# Computational notebook: a minibinder against a tetratricopeptide repeat protein

## The target and its site

The target was a tetratricopeptide repeat protein 21B-like sequence from Decapoda, possibly one domain of a longer protein. Tetratricopeptide repeats are pairs of helices that stack side by side and often serve as protein-binding surfaces.

Target sequence: MTEADALFKSKIHYYGREQYYQAMQDTCVAATKKFGNDPIYRFYSAVSHLLQGCTQEAIRQLQPLQNDREVMLGTTLALIYAHRHCQVV

The site was mostly helical. Leu50, Leu51, Leu73, Leu77 and Ile80 gave it a greasy character, with Phe43, Tyr44 and Tyr81 adding aromatic surface. Charge sat around this: Arg17, Arg69 and Arg84 were positive, Glu70 negative.

The binder was a 93-residue minibinder.

Starting design: SPEEEEEVEKLKKQFLEKKDIFIADLKKVANDPSMSREERMKKIDAMAEQTKSLIELLLEPVGPISPEHTLDLIELAGIYDKAIKEYLAIVRQ

Folding the sequences together gives this model.
């Protein structure tokens, strides 16, 4: 893991824990542009949508990640949460 | 809520306790001289699927949880994902 890659991951975790979800998402987008289409950044981008309450968009982005061995278990957990909080009266 | 905090803390403890056992089992399978490379990869894939089923089972009775706690649990699951990736890479070499 390069220093730049470690910095982006640290920012993602910091922003997520501090509830700065838009900044978290922006960091994931920037990381994708810099490091390519790495599934870890796609995953955390989807998670940032989920944490913002954009549940349908999160499900859409998480579904193709379900079988990616790098993010499979995190995606499984995220989808369970998303489906339980996807309620329309 | 106090109930949510207690449920989440129990889940976190289970993920952390099972993590060490899971990683030890991955290491044992990855380095097993009695299995071919293909057999070791299939076994690790099976372990990953079993863990997916366990996550589904453990979360079934849990009620709504806050985004902060959800992120914590997602990150704990990520430790398992990272370990699977690392040991599959070792076996592929």
């Amino acid at each position: 893991m390069t220093e730049a890659d470690a910095l982006f991951k640290s920012k993602i975790h910091y922003y997520g824990r501090e509830q700065y979800y838009q900044a978290m998402q922006d960091t994931c987008v920037a990381a994708t542009k810099k490091f390519g289409n790495d599934p870890i950044y796609r995953f955390y981008s989807a998670v940032s949508h989920l944490l913002q309450g954009c549940t349908q968009e999160a499900i859409r982005q998480l579904q193709p990640l379900q079988n990616d061995r790098e993010v499979m278990l995190g995606t499984t957990l995220a989808l369970i949460y998303a489906h339980r909080h996807c309620q329309v009266v | 809520s106090p109930e949510e905090e207690e449920e989440v803390e129990k889940l976190k403890k289970q993920f952390l306790e099972k993590k060490d056992i899971f990683i030890a089992d991955l290491k044992k399978v990855a380095n097993d001289p009695s299995m071919s490379r293909e057999e070791r990869m299939k076994k690790i894939d099976a372990m990953a699927e079993q863990t997916k089923s366990l996550i589904e089972l453990l979360l079934e009775p849990v009620g709504p949880i806050s985004p902060e706690h959800t992120l914590d649990l997602i990150e704990l699951a990520g430790i398992y994902d990272k370990a699977i990736k690392e040991y599959l890479a070792i076996v592929r070499q």

Its helix 2 and helix 3 supplied most of the contacts, with a short loop between them and Phe15 reaching in from helix 1. All structures here were modelled, and every effect on binding is a computed prediction, not a measurement.

## Helix 2 against Leu73, Thr76 and Leu77

The first variant, K52M + L88E, was predicted to bind more weakly than the starting design, which remained the working design. On helix 2, Lys52 had lain against target Thr76; Met52 shifted to Met72 and Leu73. On helix 3, Glu88 kept Leu88's contact with Arg69 and added a salt bridge. The contacts improved on paper, so they do not explain the loss.

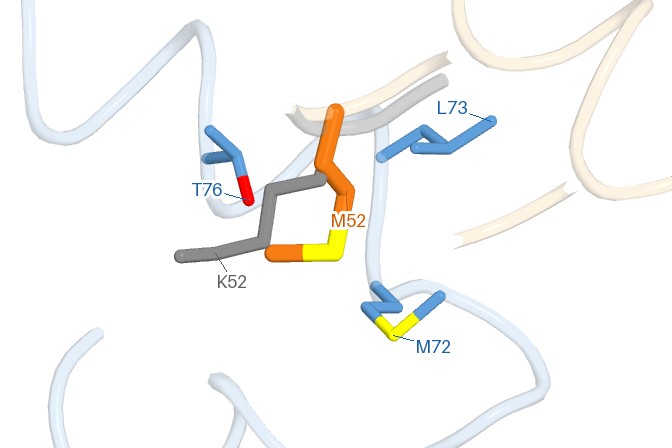
K52M in close-up, with the old side chain gray, the new one orange, and target Met72, Leu73 and Thr76 blue. Throughout, dashed lines are the polar contacts of just the one model drawn; the description keeps to bonds found in a majority of the models.

Next came E49L + I55K, which was predicted to weaken binding greatly, so it was dropped. Ile55, in the middle of helix 2, had nestled against Leu73 and Leu77; Lys55 kept only a faint touch on Ile80. Leu49 gained contacts with Arg69 and Met72. A likely reason for the loss is that a charged side chain suits this greasy patch poorly.

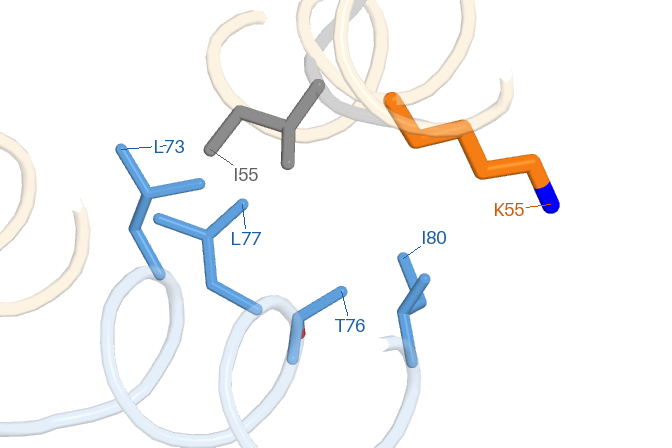
I55K beside target Leu73, Thr76, Leu77 and Ile80.

The variant I55N + Y80M underperformed the working design in silico by a wide margin and was not kept. Asn55 only grazed Leu73, and Met80 on helix 3 did little more there, where Tyr80 had made a proper contact. Polar Asn probably fitted the leucines badly, though the share due to Y80M is unknown.

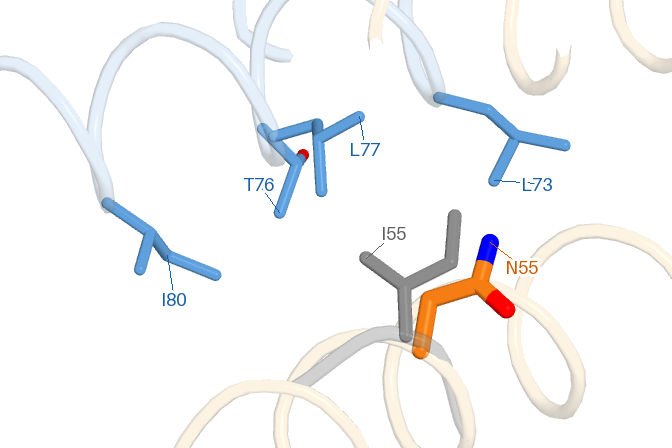
I55N beside target Leu73, Thr76, Leu77 and Ile80.

## Helix 3 beside Glu70 and Leu73

L73G + D81N was predicted to bind far more weakly, leaving the working design unchanged. Binder Leu73 had covered target Leu77, and Gly73 has no side chain to do so. Asp81 had hydrogen-bonded to the backbone of Met72, Leu73 and Gly74; Asn81 kept only the Leu73 bond. Lost greasy surface and lost charge may both have contributed.

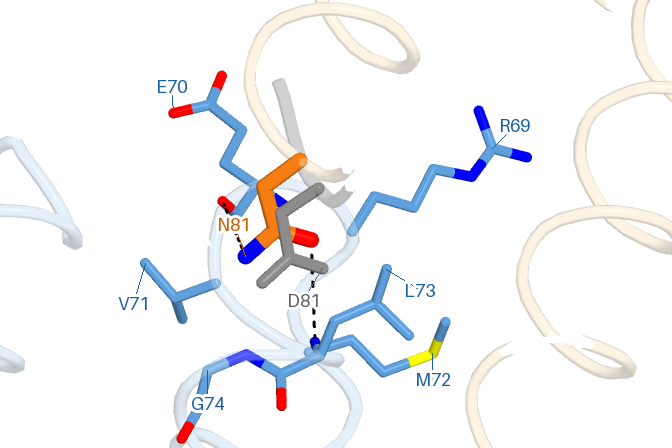
D81N beside target Arg69, Glu70, Val71, Met72, Leu73 and Gly74.

With D81Q + K85R, binding was again predicted to weaken greatly, and the working design stood. Gln81 still hydrogen-bonded to the target backbone, at Glu70, Met72 and Leu73. Arg85 kept Lys85's salt bridge with Glu70 and added one with Asp38, but lay close to the binder's own Lys9. One plausible cause is the loss of Asp81's negative charge.

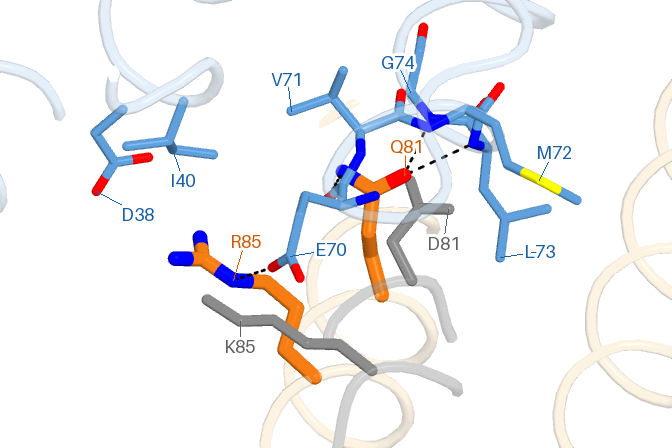
D81Q and K85R beside target Asp38, Ile40, Glu70, Val71, Met72, Leu73 and Gly74.

I55T + K85E was predicted to bind more weakly, and it too was set aside. Thr55 still met Leu73 and Leu77, though with a smaller, more polar side chain. Glu85 gave up the salt bridge with Glu70, and two negative charges facing each other would be expected to repel.

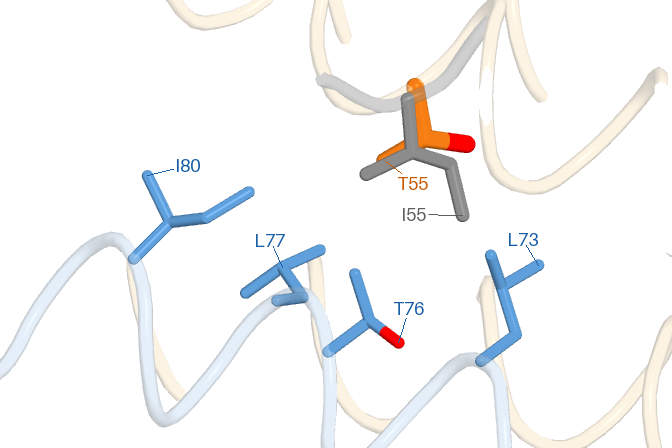
I55T beside target Leu73, Thr76, Leu77 and Ile80.

## Around Leu77 and Phe43

The variant F15E + A77M was predicted to bind much more weakly, and the working design held. Phe15 had rested on target Leu77, and Ala77 on Leu73. The model could not place this variant with confidence, so its new contacts cannot be read. Putting a negative charge where Phe15 met a leucine is one possible reason.

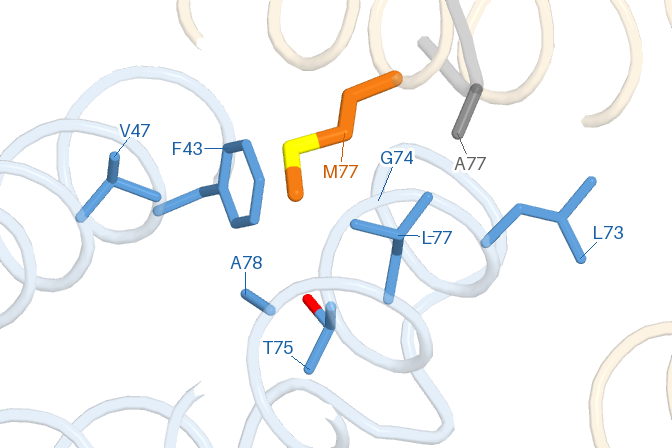
A77M laid onto the earlier design's pose, near target Phe43, Val47, Leu73, Gly74, Thr75, Leu77 and Ala78.

K52L + I74V likewise underperformed in silico by a large margin and was discarded. Leu52 kept Thr76 and gained Leu73. Ile74, on helix 3, had filled a space between Phe43, Val47 and Ala78; the shorter Val74 reached only Phe43. That lost bulk may account for the drop, although K52L was not tested alone.

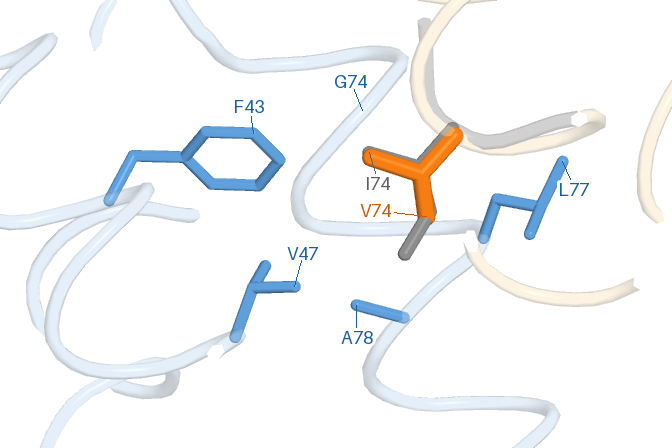
I74V beside target Phe43, Val47, Gly74, Leu77 and Ala78.

## Helix 3 beside Arg17, Leu50 and Leu51

T70L + D72A was predicted to strengthen binding greatly and became the new working design. Thr70, near the start of helix 3, had touched only Tyr81; Leu70 also covered Leu50 and Leu51. Asp72 gave up its salt bridge with Arg17, and Ala72 made no steady contact. The added greasy surface probably outweighed the lost charge pair, but the two mutations were not separated.

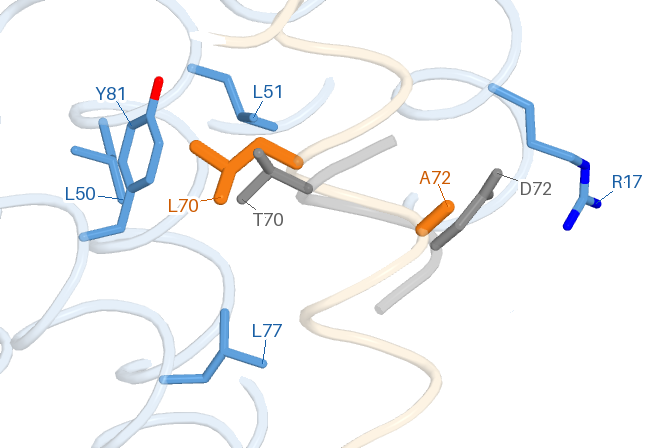
T70L and D72A beside target Arg17, Leu50, Leu51, Leu77 and Tyr81.

Built on that design, L59M + L70S was predicted to bind more weakly and was not carried forward. Met59 kept Ile80 and its backbone hydrogen bond to Arg84 but lost Leu77. Ser70 fell back to Tyr81 alone. Small, polar Ser would be expected to cover the leucines poorly.

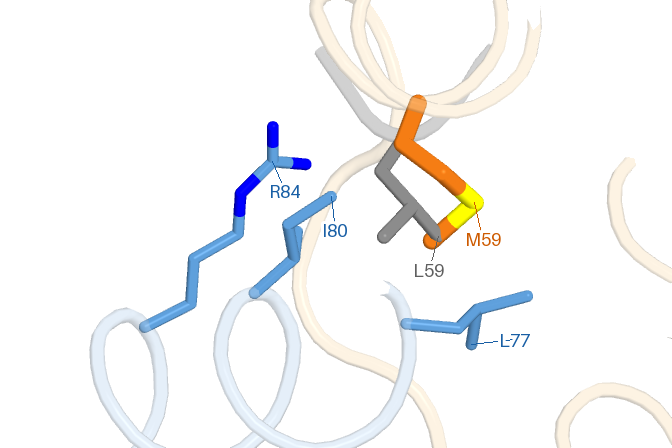
L59M beside target Leu77, Ile80 and Arg84.

## Helix 3 beside Glu70, and the loop

T51I + D81L was predicted to weaken binding greatly, so the working design did not change. Ile51 on helix 2 still met Leu73, as Thr51 had. Leu81 kept its neighbors Glu70, Val71 and Leu73 but could not hydrogen-bond to the target backbone as Asp81 had, which is a likely reason for the loss.

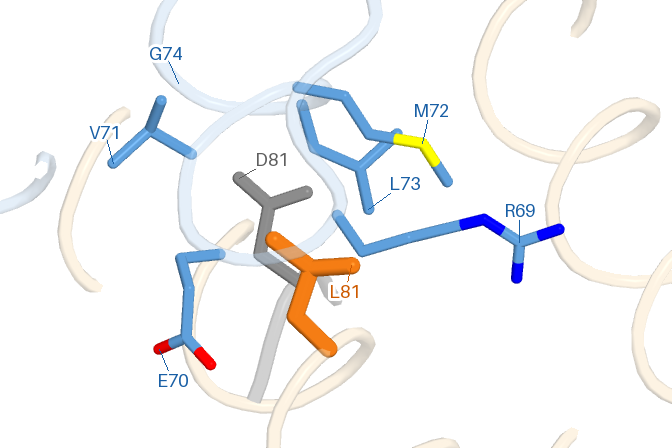
D81L beside target Arg69, Glu70, Val71, Met72, Leu73 and Gly74.

Y80V + D81Q also came out far weaker in the predictions and was rejected. Val80 still touched Leu73. Gln81 now hydrogen-bonded to the backbone of Arg69 and no longer met Glu70 or Val71. The missing negative charge may again have mattered, though Y80V clouds the reading.

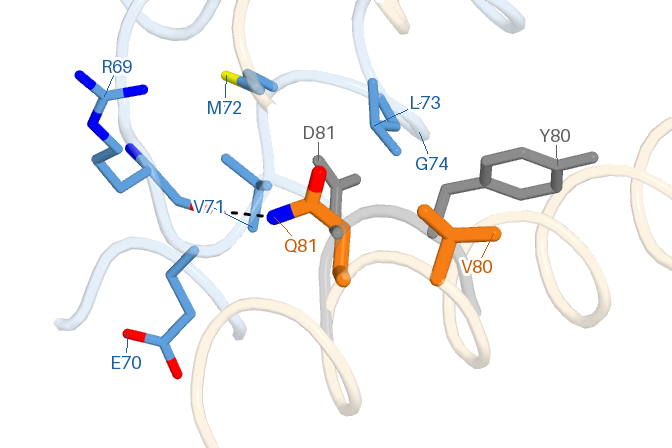
Y80V and D81Q beside target Arg69, Glu70, Val71, Met72, Leu73 and Gly74.

For I65E + D81E, predicted binding was essentially unchanged, and the working design was retained. In the loop, Ile65 had lain on Tyr81; Glu65 moved to Arg84 and formed a salt bridge. Glu81 kept Asp81's negative charge and its hydrogen bonds to the backbone of Leu73 and Gly74, which may be why little was lost.

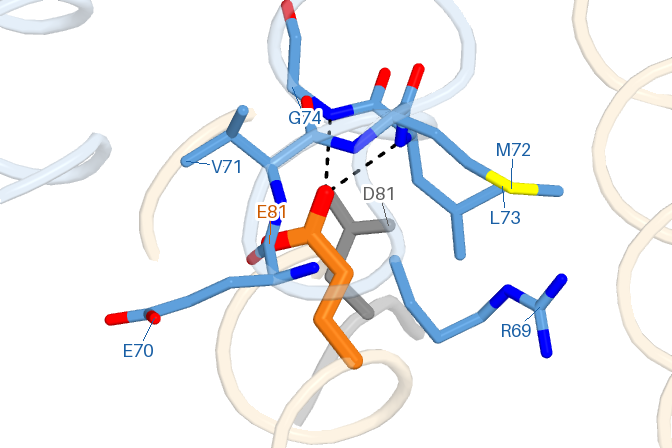
D81E beside target Arg69, Glu70, Val71, Met72, Leu73 and Gly74.

## The start of helix 3 and the His85 edge

P67Q + L70M was predicted to bind much more weakly, and the working design stayed in place. Gln67 hydrogen-bonded to Tyr21 and to the backbone of Leu51, where Pro67 had simply lain against both residues. Met70 reached Tyr81 but lost Leu50 and Leu51. That lost leucine contact is the likelier weakness, since Gln67 gained bonds.

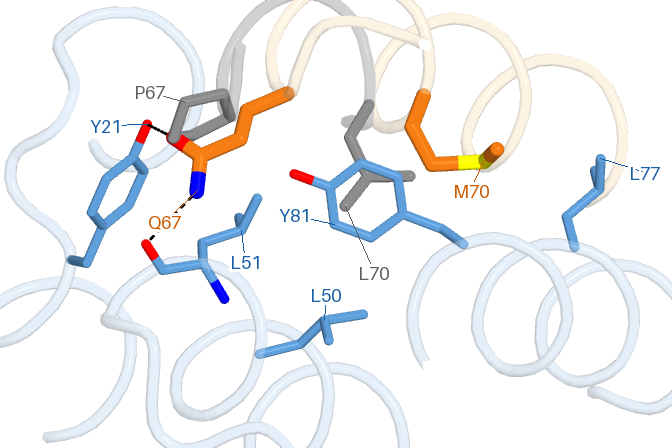
P67Q and L70M beside target Tyr21, Leu50, Leu51, Leu77 and Tyr81.

P64E + L73F was another variant predicted to be far weaker, and it went no further. Loop residue Pro64 had rested on His85, which Glu64 only brushed. Phe73 still met Leu77, but its larger ring may have crowded the spot. Neither mutation can be blamed alone.

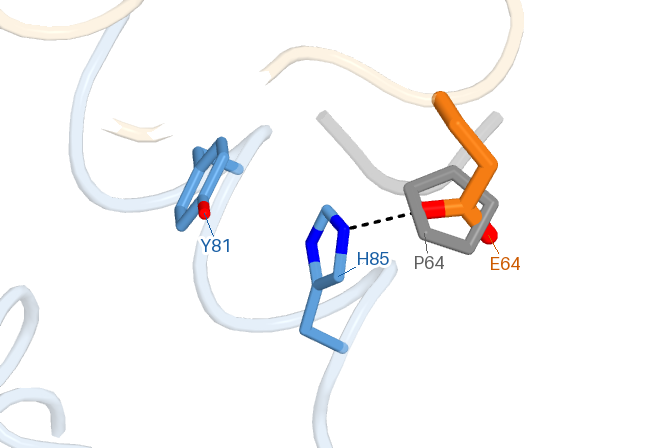
P64E beside target Tyr81 and His85.

K52I + L59M left predicted binding about the same, so the working design was kept. Ile52 retained Met72 but lost Leu73 and Thr76. Met59 held Leu77 and gained Tyr81, while giving up Ile80 and the backbone hydrogen bond to Arg84. These gains and losses may roughly have cancelled.

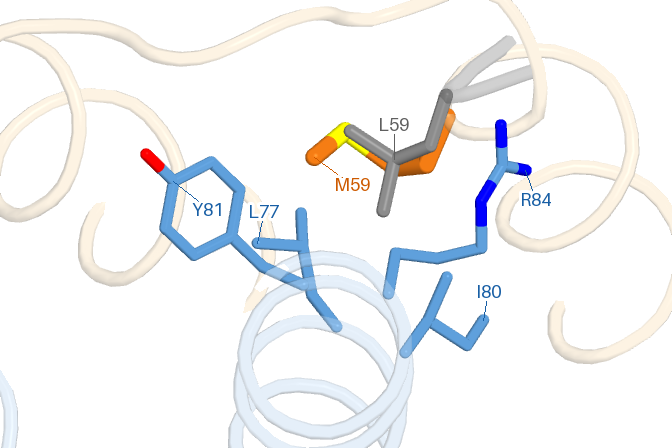
L59M beside target Leu77, Ile80, Tyr81 and Arg84.

F15Y + L70V was predicted to bind far more weakly and was dropped. Tyr15 still touched Leu77. Val70, shorter than Leu70, met Tyr81 but not Leu50 or Leu51, and that lost greasy contact is a reasonable suspect.

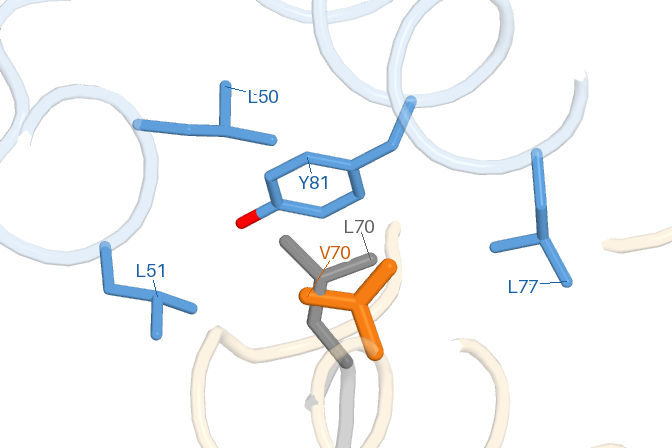
L70V beside target Leu50, Leu51, Leu77 and Tyr81.

## Helix 3 against Gly16, Val47 and Leu51

L71F + A77I outperformed the working design in silico by a plain margin and replaced it. Leu71 had met Gly16 and Leu51; Phe71 kept both and added Arg17, Met24, Tyr44 and Val47. Ile77 touched Leu73 as well as Leu77. Larger greasy side chains probably filled the surface better, but the gain belongs to the pair.

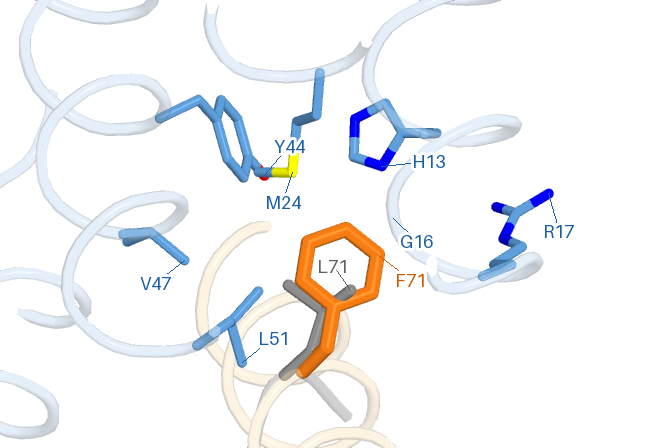
L71F beside target His13, Gly16, Arg17, Met24, Tyr44, Val47 and Leu51.

## What this target wants from a binder

The overall best was this last variant, carrying T70L + D72A + L71F + A77I. It was predicted to bind much more tightly than the starting design.

Final design: SPEEEEEVEKLKKQFLEKKDIFIADLKKVANDPSMSREERMKKIDAMAEQTKSLIELLLEPVGPISPEHLFALIELIGIYDKAIKEYLAIVRQ

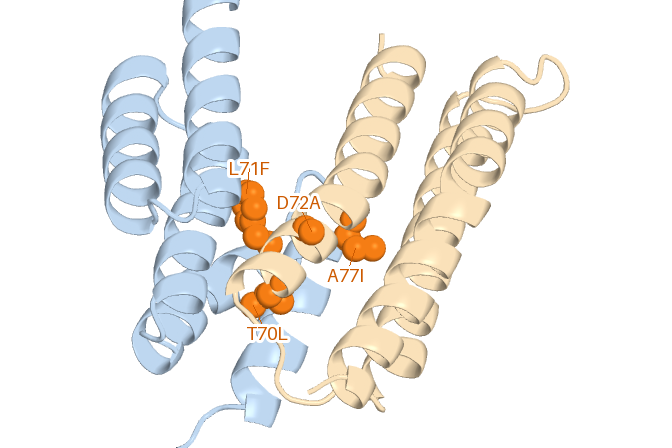
The whole final complex, with the target pale blue, the binder pale orange, and the side chains that differ from the start shown as orange spheres.

The predictions favor a greasy core. Position 70 appears to want Leu: Ser, Met and Val all lost Leu50 and Leu51 and all fared worse, though each came with another mutation. Position 71 suits a large aromatic, and 77 accepted Ile alongside it. Position 55 favors Ile over Lys, Asn or Thr. At 73, Leu looks safer than Gly or Phe, and at 74 Ile looks safer than Val, again from paired mutations.

Charge belongs at the rim. Position 81 seems to need a negative side chain: Glu was tolerated, while every variant with Asn, Gln or Leu there did much worse. Lys85 suits Glu70, and replacing it with Glu is best avoided. Asp45 with Arg69, and Glu75 with His13 and Arg17, completed the final design's polar contacts but were never varied.

Other positions were more forgiving or remain unclear. Position 59 accepted Met in one pairing, and position 65 accepted Glu in another. The contacts of Phe15 with Leu77 and Tyr80 with Leu73 were absent from the final design, so neither seems essential. A new salt bridge or hydrogen bond was no guarantee of a better prediction, as L88E and P67Q showed in their pairings.